# A nanobody against a toxin from Enterobacterales

The nanobody covers a mostly helical surface of its target, a toxin from Enterobacterales. Nonpolar side chains lie there among asparagines and acidic residues, with a stretch of strand alongside. All structures and outcomes here are computed rather than measured, with effects on binding judged from predicted complexes and the ratings of their interfaces.

Target sequence: MKKEIVITPSANEDLLTIWLYGCWNFGEMQADRYAMNINKLFSNLMVNNFGGRRTDYGRNFYSVIHSEHIVIYRVEPEQIIIARILHQSQDAPSHITWDTSF

Starting nanobody: ELQLVESGGGLVQAGGSLTVSCAASGFLLMFYDVGWSRQAPGKERELVAYIDSGGDITYEDTVKGRFTISRDNAKNTLYLQMNSLKPEDTAMYYCARYPSSTYTADYWGQGTQVTVSG

This is the structural model for those sequences.
Amino acid sequence: MKKEIVITPSANEDLLTIWLYGCWNFGEMQADRYAMNINKLFSNLMVNNFGGRRTDYGRNFYSVIHSEHIVIYRVEPEQIIIARILHQSQDAPSHITWDTSF
Amino acid sequence: ELQLVESGGGLVQAGGSLTVSCAASGFLLMFYDVGWSRQAPGKERELVAYIDSGGDITYEDTVKGRFTISRDNAKNTLYLQMNSLKPEDTAMYYCARYPSSTYTADYWGQGTQVTVSG
């Protein structure tokens, strides 16, 4: 049974930032393609949790690398909560502001 | 902040055309299913057109061939091009975001009025 993807407000802001950076540096077509590939990664997580465990972020936290970014997420019984999408250089718990809703 | 803002509604004669727009803020449309619904006075809100995050489109039967939903990712804006308008199309048109393909929206815009005379 596949899980629902829930994108947090902070992760939505991360995606907007990534997309804008891509538009400015590489053009809209490349930025759209990169964002579409991230969305495809989310669809794959719905059916199979292939990420690595991230106990440094907390219990039930996982991460998966996508090119220059790392997707930080939580696995729950019926949903995958996309918590943040960070540049790999920003991947540390001390650098993270979490949404209060989880 | 998360927002969906519709615009482009107005008065148009039967047989005419109109395009309504929905600008999104705070999230990228391409990560969500999105759609247009309408509500006529005294009637229930009904889904008119839907585009999933993968780009697959569904239309309500009475608008097929007349209405076209589209998404401009660069402008983060959803469109509904309405052709061959009929008085029965008169309604408040709302855009909505869907977190999954359950057709249960989690955010609605304020709506834009479309009135078809004649």
């Amino acid at each position: 049974m596949k899980k629902e993807i829930v994108i947090t407000p902070s992760a939505n802001e991360d995606l907007l930032t990534i997309w804008l950076y891509g538009c400015w540096n590489f053009g809209e077509m490349q930025a759209d393609r990169y964002a579409m590939n991230i969305n495809k990664l989310f669809s794959n997580l719905m059916v199979n949790n292939f990420g690595g465990r991230r106990t440094d972020y907390g219990r039930n936290f996982y991460s998966v690398i996508h090119s220059e970014h790392i997707v930080i997420y939580r696995v729950e019984p019926e949903q995958i909560i996309i918590a943040r999408i960070l540049h790999q250089s920003q991947d540390a718990p001390s650098h993270i502001t979490w949404d209060t809703s989880f | 902040e998360l927002q969906l803002v519709e615009s482009g509604g107005g008065l148009v004669q039967a047989g005419g055309s109109l395009t309504v727009s929905c600008a999104a803020s705070g999230f990228l449309l391409m990560f969500y299913d999105v759609g247009w619904s309408r509500q006529a006075p005294g009637k229930e809100r009904e889904l008119v057109a839907y585009i999933d995050s993968g780009g697959d489109i569904t239309y309500e039967d009475t608008v097929k061939g007349r209405f076209t939903i589209s998404r401009d990712n660069a402008k983060n804006t959803l469109y509904l091009q309405m052709n061959s308008l009929k008085p029965e199309d008169t309604a408040m048109y709302y855009c909505a975001r869907y977190p999954s393909s359950t057709y249960t929206a989690d955010y609605w815009g304020q709506g834009t009025q479309v009135t078809v005379s004649g």

Numbering is sequential along each chain and follows no antibody scheme. In the starting model, the binder's first loop, CDR1, makes most of the contacts. Binder F27 and Y32 meet target N12, while L28, M30 and F31 spread across the helical surface. In the binder's framework, A74 rests against target E28. Each round applies its mutations to the best design so far.

## CDR1 and CDR2 on the helices

Round 1 makes L28V in CDR1, which is expected to reduce affinity sharply. The leucine lies against a hydrophobic patch formed by target L15, L16 and W19, and with valine the binder cannot be placed reliably. Valine is also nonpolar, but it is shorter and branches nearer the backbone, so it probably cannot reach across the patch. L28 stays.

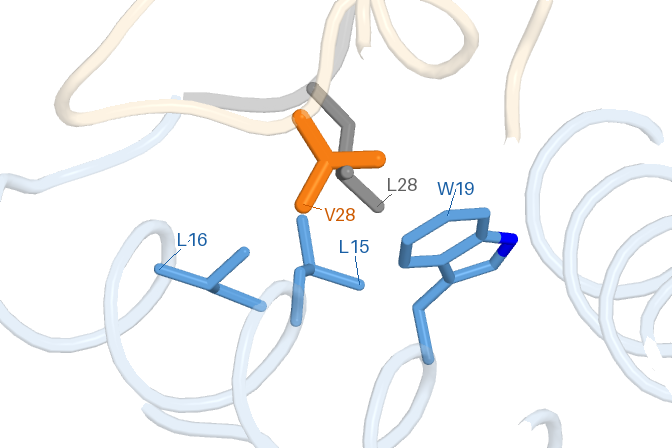
L28V beside target L15, L16 and W19, with the old side chain in gray, the new one in orange and target residues in blue. Only one of the repeated predictions is pictured each time, with dashes for its possible hydrogen bonds; the description keeps to bonds found in a majority of the models.

In round 2, the mutation is S53D in CDR2, and a large loss of affinity is expected. The serine only grazes target N39, and the variant has no dependable docked arrangement, so the contacts do not explain the size of the loss. One possibility is that a charged carboxylate is costly to bring so close to this helix.

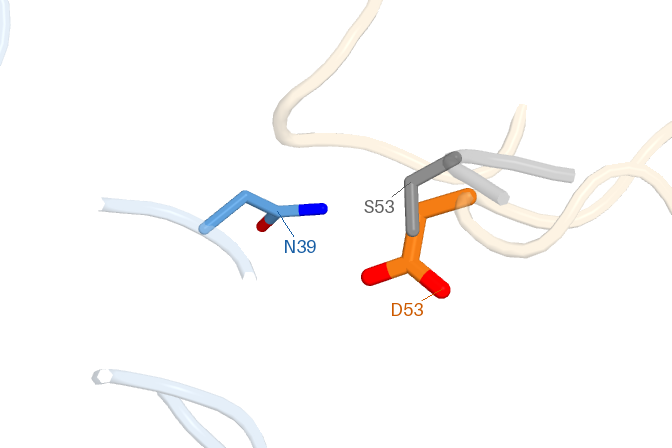
S53D, shown with target N39.

Round 3 pairs G26W with M30V in CDR1. Together they are expected to reduce affinity greatly. Binder G26 sits at the margin of target N12 and L16, while M30 leans on target D32 and A35 and hydrogen-bonds through its backbone to target N39. The mutant complex is too uncertain to read. A bulky indole could crowd the loop, or valine could lack methionine's reach, but the two effects cannot be separated.

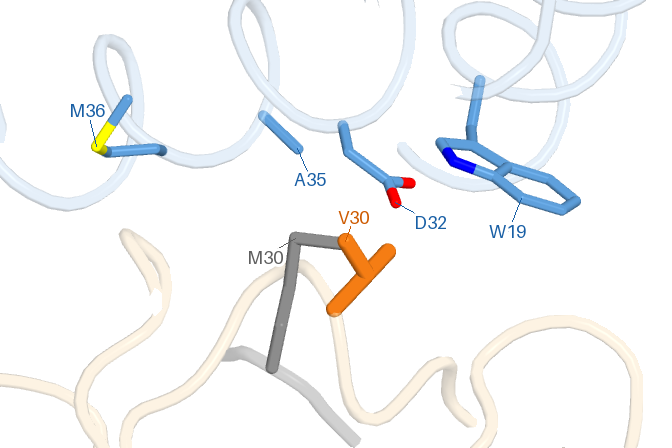
M30V among target W19, D32, A35 and M36.

G26H, in round 4, is expected to enhance affinity. Where glycine only brushes target N12 and L16, histidine forms a hydrogen bond to target E13. An imidazole can donate a hydrogen bond to a carboxylate, so the gain plausibly comes from giving this acidic residue a partner. H26 is carried forward.

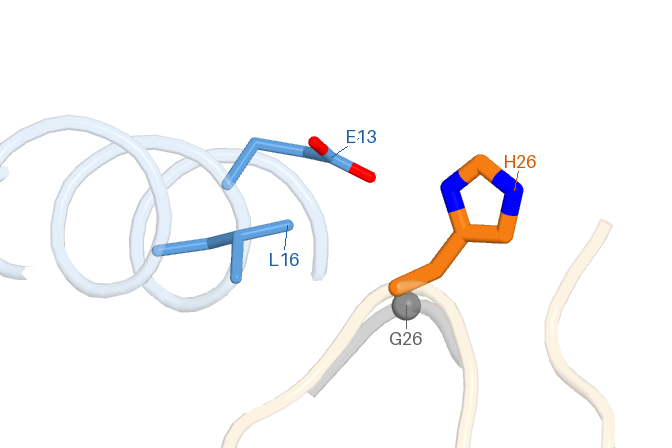
G26H with target E13 and L16.

Round 5 tries F27W at the next CDR1 position, and predicted affinity falls far below that of the H26 design. Phenylalanine rests against target N12, whereas the tryptophan variant finds no convincing placement. Both side chains are aromatic, which suggests that the larger ring system fits poorly, either against the target or within the loop itself.

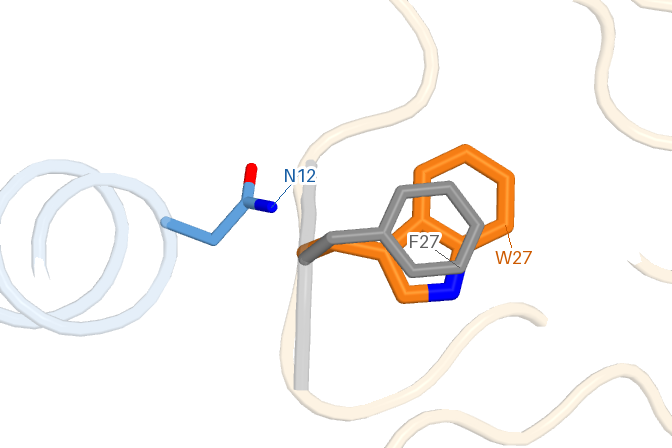
F27W next to target N12.

## CDR3 beside the strand

Round 6 introduces P99R and S101G in CDR3, a combination expected to enhance affinity. The proline makes only glancing contact with target E4 and I5, while the arginine forms a salt bridge with E4. Binder position 101 has no persistent target contact as either serine or glycine. The new charge pair is an attractive explanation, but removing a proline and adding a glycine may also let the loop settle differently, and neither mutation is tested alone. Both join H26 in the best design so far.

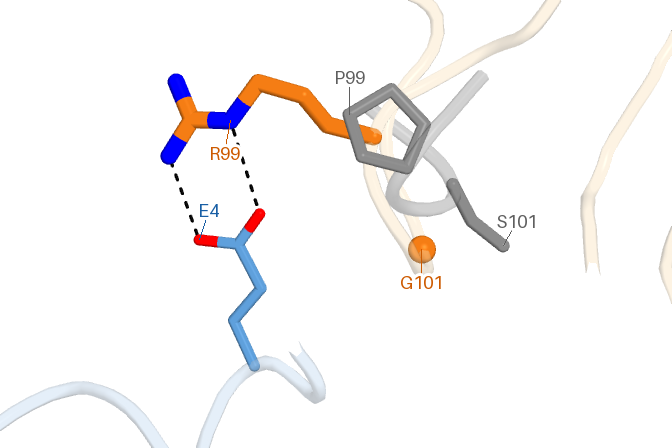
P99R and S101G, shown with target E4.

With S100Y in round 7, the expected effect is reduced affinity. This CDR3 serine skims target E4, I5 and M46. Tyrosine presses against target I5, N39 and M46, and hydrogen-bonds to S43 and to N39, including its backbone. Elsewhere, binder M30 gains contact with target W19 but loses its backbone hydrogen bond to N39, and binder F31 loses target I7. The disturbance to CDR1 may outweigh what the tyrosine adds, so a well-connected new side chain need not improve the whole interface. S100 is kept.

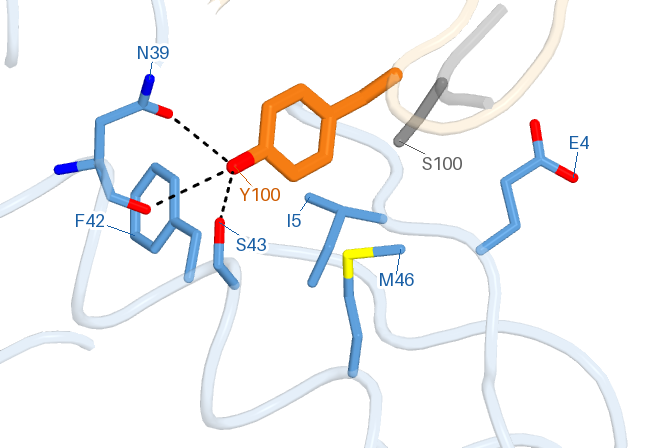
S100Y with target E4, I5, N39, F42, S43 and M46.

## CDR1 around target N12 and N39

Round 8 makes F31S in CDR1 and is expected to reduce affinity by a wide margin. The phenylalanine occupies a largely hydrophobic site lined by target I7, L15, A35, I38, N39 and F42. Serine instead hydrogen-bonds to target N12, and the binder shifts. Binder H26 loses its bond to target E13, F27 leaves target N12, and L28 trades target L15 for N12, while M30 picks up target L15 and W19. A small polar side chain seems unable to hold the loop in its earlier position.

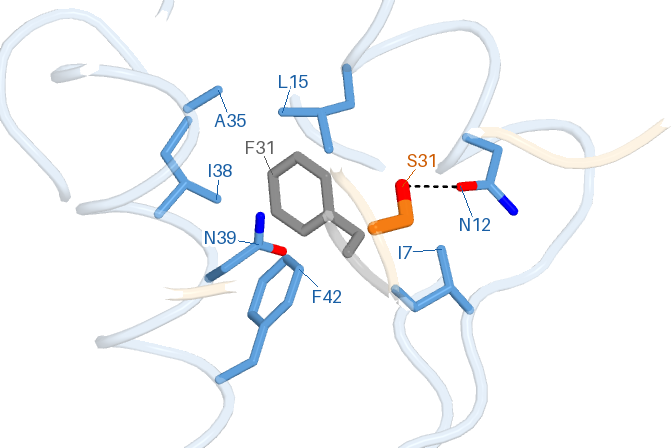
F31S among target I7, N12, L15, A35, I38, N39 and F42.

Y32F follows in round 9, with a steep drop in expected affinity. In the best design so far, this CDR1 tyrosine lies against target I7 and N12 and hydrogen-bonds to N12. Phenylalanine keeps the ring and lacks only the hydroxyl, yet no trustworthy complex emerges. This points to the hydroxyl, and probably its bond to the asparagine, as an important anchor.

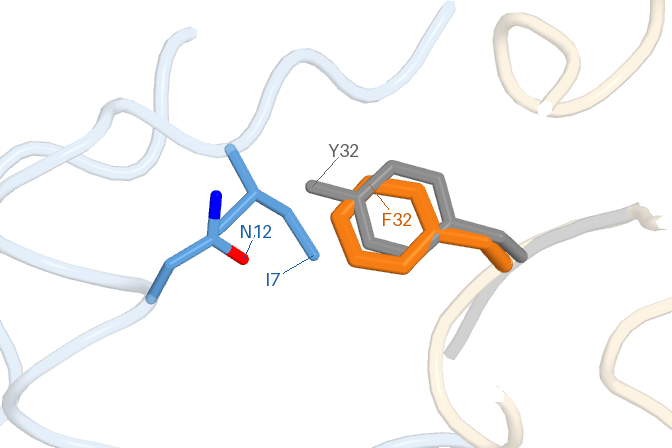
Y32F beside target I7 and N12.

Round 10 tests Y32L at the same position, and this too is expected to reduce affinity severely. The binder's position becomes uncertain, leaving no new contacts to compare with the tyrosine's. Leucine could in principle suit the nonpolar target I7, but its side chain offers no hydrogen bond to target N12, a shortcoming it shares with phenylalanine.

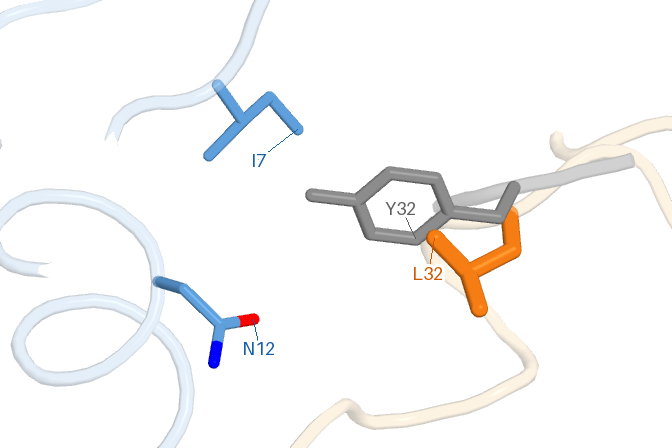
Y32L with target I7 and N12.

In round 11, Y32T in CDR1 comes with R99Q in CDR3, and much weaker binding is predicted. The variant has no well-defined fit on the target. Threonine has a hydroxyl but is probably too short to put it where tyrosine does, at target N12. Neutral glutamine cannot keep the arginine's salt bridge with target E4. Either change could contribute, and neither is kept.

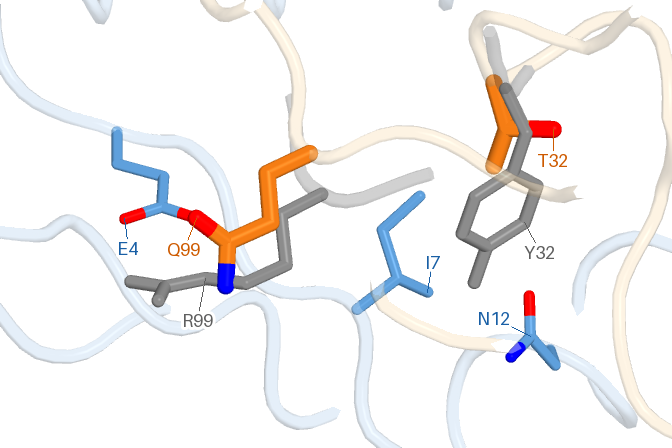
Y32T and R99Q with target E4, I7 and N12.

Round 12 makes F31V, which is expected to enhance affinity. Of the broad site that phenylalanine covers, from target I7 and L15 to F42, valine retains contact only with N39. Its neighbours adjust: binder M30 now lies against target W19 and D32 and gives up its backbone hydrogen bond to N39, while binder S53 gains a hydrogen bond to that same asparagine.

A compact nonpolar residue may let CDR1 and CDR2 settle more comfortably against the helices. Smaller size alone is unlikely to be the reason, given the result with serine, so valine's hydrophobic, branched shape probably matters as well. V31 is carried forward with H26, R99 and G101.

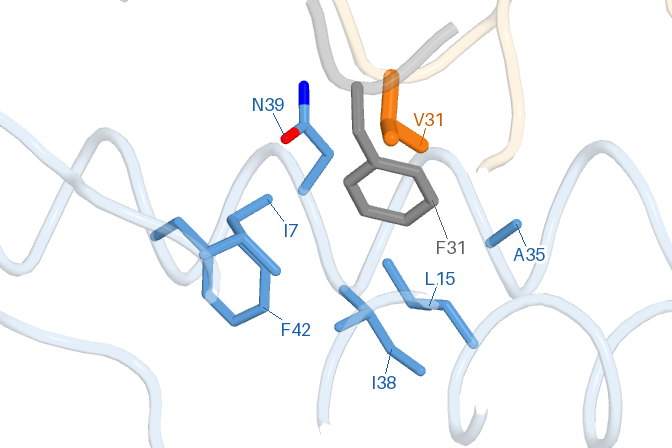
F31V among target I7, L15, A35, I38, N39 and F42.

Round 13 combines H26G and Y32R in CDR1, and the pair is expected to reduce affinity strongly. No reliable binding geometry is found. The return to glycine removes the side chain that touches and hydrogen-bonds to target E13, reversing round 4. Arginine can donate hydrogen bonds, but its flexible, charged chain may be a poor substitute for the tyrosine ring against target I7 and N12. How the loss divides between them is unknown.

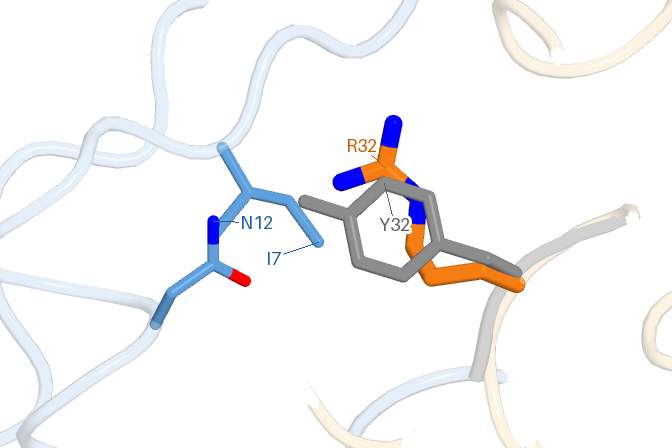
Y32R near target I7 and N12, with the variant laid onto the earlier design's pose.

For V31A with Y32L, in round 14, the prediction is a large reduction in affinity. Alanine trims the side chain that meets target N39, leucine removes the hydroxyl that bonds to target N12, and the model cannot settle on a complex. Since Y32L is already damaging alone in round 10, this result says little about alanine at binder position 31.

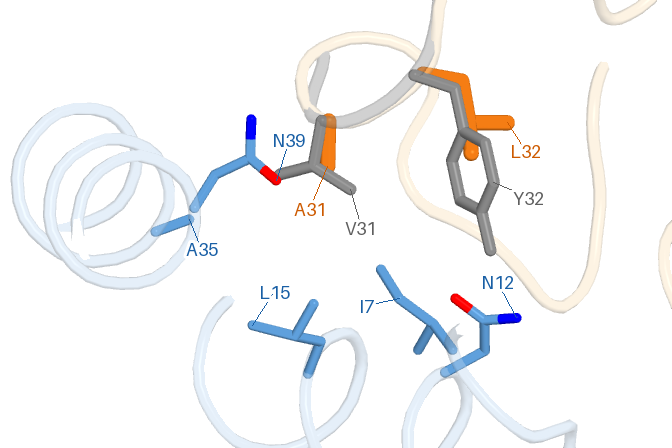
V31A and Y32L with target I7, N12, L15, A35 and N39, the variant superimposed on the earlier design's pose.

Round 15 brings L28H together with Y32F, and expected affinity is far lower. Histidine puts a polar ring where leucine meets target L15, L16 and W19, and phenylalanine again lacks the hydroxyl for target N12. The docking is too doubtful to yield new contacts. A mismatch with the hydrophobic patch is plausible, although Y32F could account for the loss by itself.

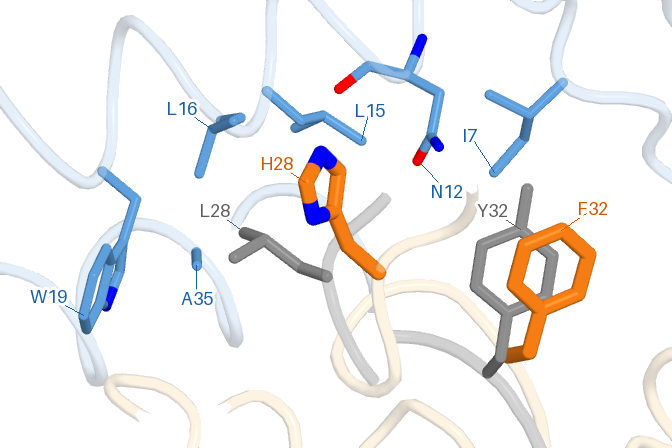
L28H and Y32F among target I7, N12, L15, L16, W19 and A35.

## Binder positions 30 and 53 on the helical face

Round 16 makes M30Q in CDR1 and S53R in CDR2, which together are expected to reduce affinity. Beforehand, the methionine lies along target W19, D32 and M36, and the serine hydrogen-bonds to target N39. The variant docks differently, with glutamine bonded to target N12 and arginine against target L16. These contacts apparently fail to compensate for the original arrangement, though the move cannot be assigned to either mutation. M30 and S53 remain.

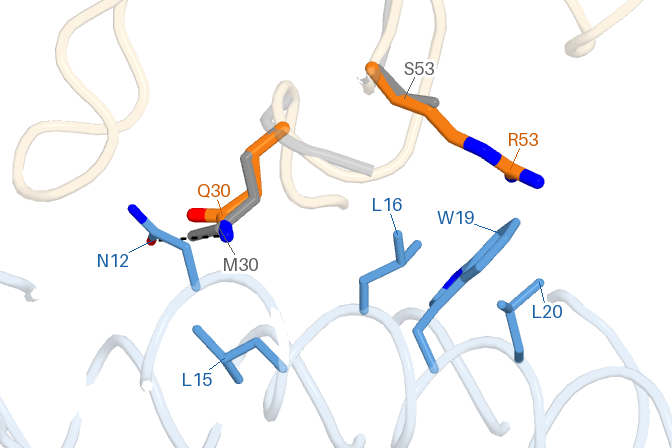
M30Q and S53R with target N12, L15, L16, W19 and L20, the old binder laid onto the new pose.

S53Y, in round 17, is expected to reduce affinity greatly. The serine's hydrogen bond to target N39 gives way to one from tyrosine to target S43, about a helical turn farther along, and binder R99 gains packing contact with target E4. This exchange does not readily explain so large a loss. Taken with S53D, it suggests that the position suits a small, neutral side chain.

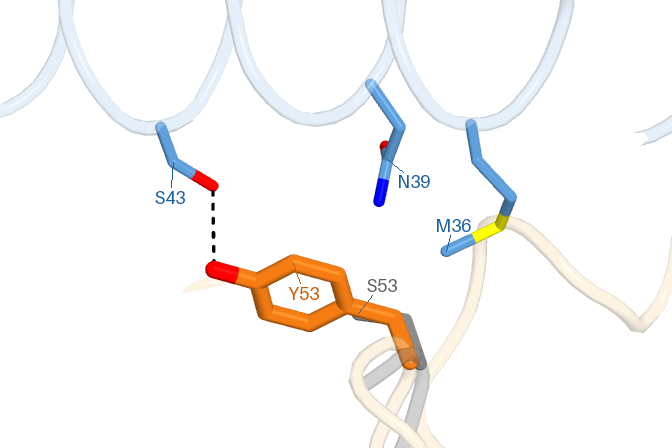
S53Y beside target M36, N39 and S43.

## The whole interface

The best design overall comes from round 12 and carries G26H, F31V, P99R and S101G. Its predicted affinity is far better than that of the starting nanobody, although the modelled interface is only moderately confident.

Final nanobody: ELQLVESGGGLVQAGGSLTVSCAASHFLLMVYDVGWSRQAPGKERELVAYIDSGGDITYEDTVKGRFTISRDNAKNTLYLQMNSLKPEDTAMYYCARYRSGTYTADYWGQGTQVTVSG

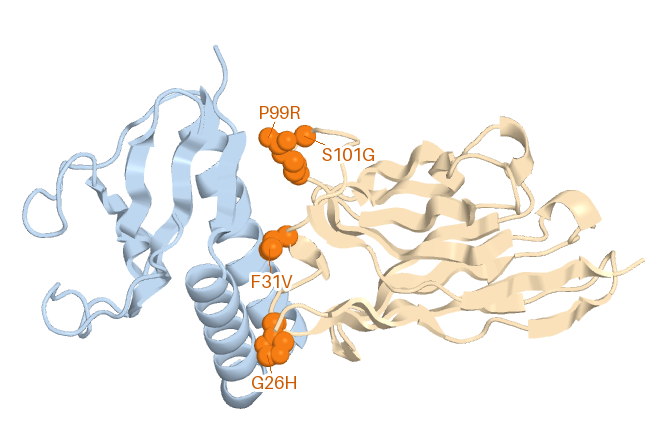
The final complex, with the target in pale blue, the binder in pale orange and side chains that differ from the start as orange spheres.

The predictions favor a binder whose CDR1 carries the interface. They favor leucine at position 28 for the patch of target L15, L16 and W19, phenylalanine at 27 against target N12, and tyrosine at 32, offering a ring to target I7 and a hydroxyl to N12. At binder position 31, compact nonpolar valine does better than phenylalanine. Methionine at 30 spans target W19, D32 and M36, though its replacements are only tested alongside other mutations.

Around this core, the predictions favor matched polar partners: binder H26 for target E13, a small S53 for target N39, and R99, introduced together with G101, for target E4. The binder's framework N73 also hydrogen-bonds to target D32.

The changes they disfavor are shortening binder L28, enlarging F27, placing serine at 31, removing the hydroxyl of Y32, and putting an acidic or bulky residue at 53. Tyrosine at 100 is also disfavored, its new contacts coming with losses in CDR1. On this surface, the way the loops fit together appears to matter more than how much of the target any one side chain touches.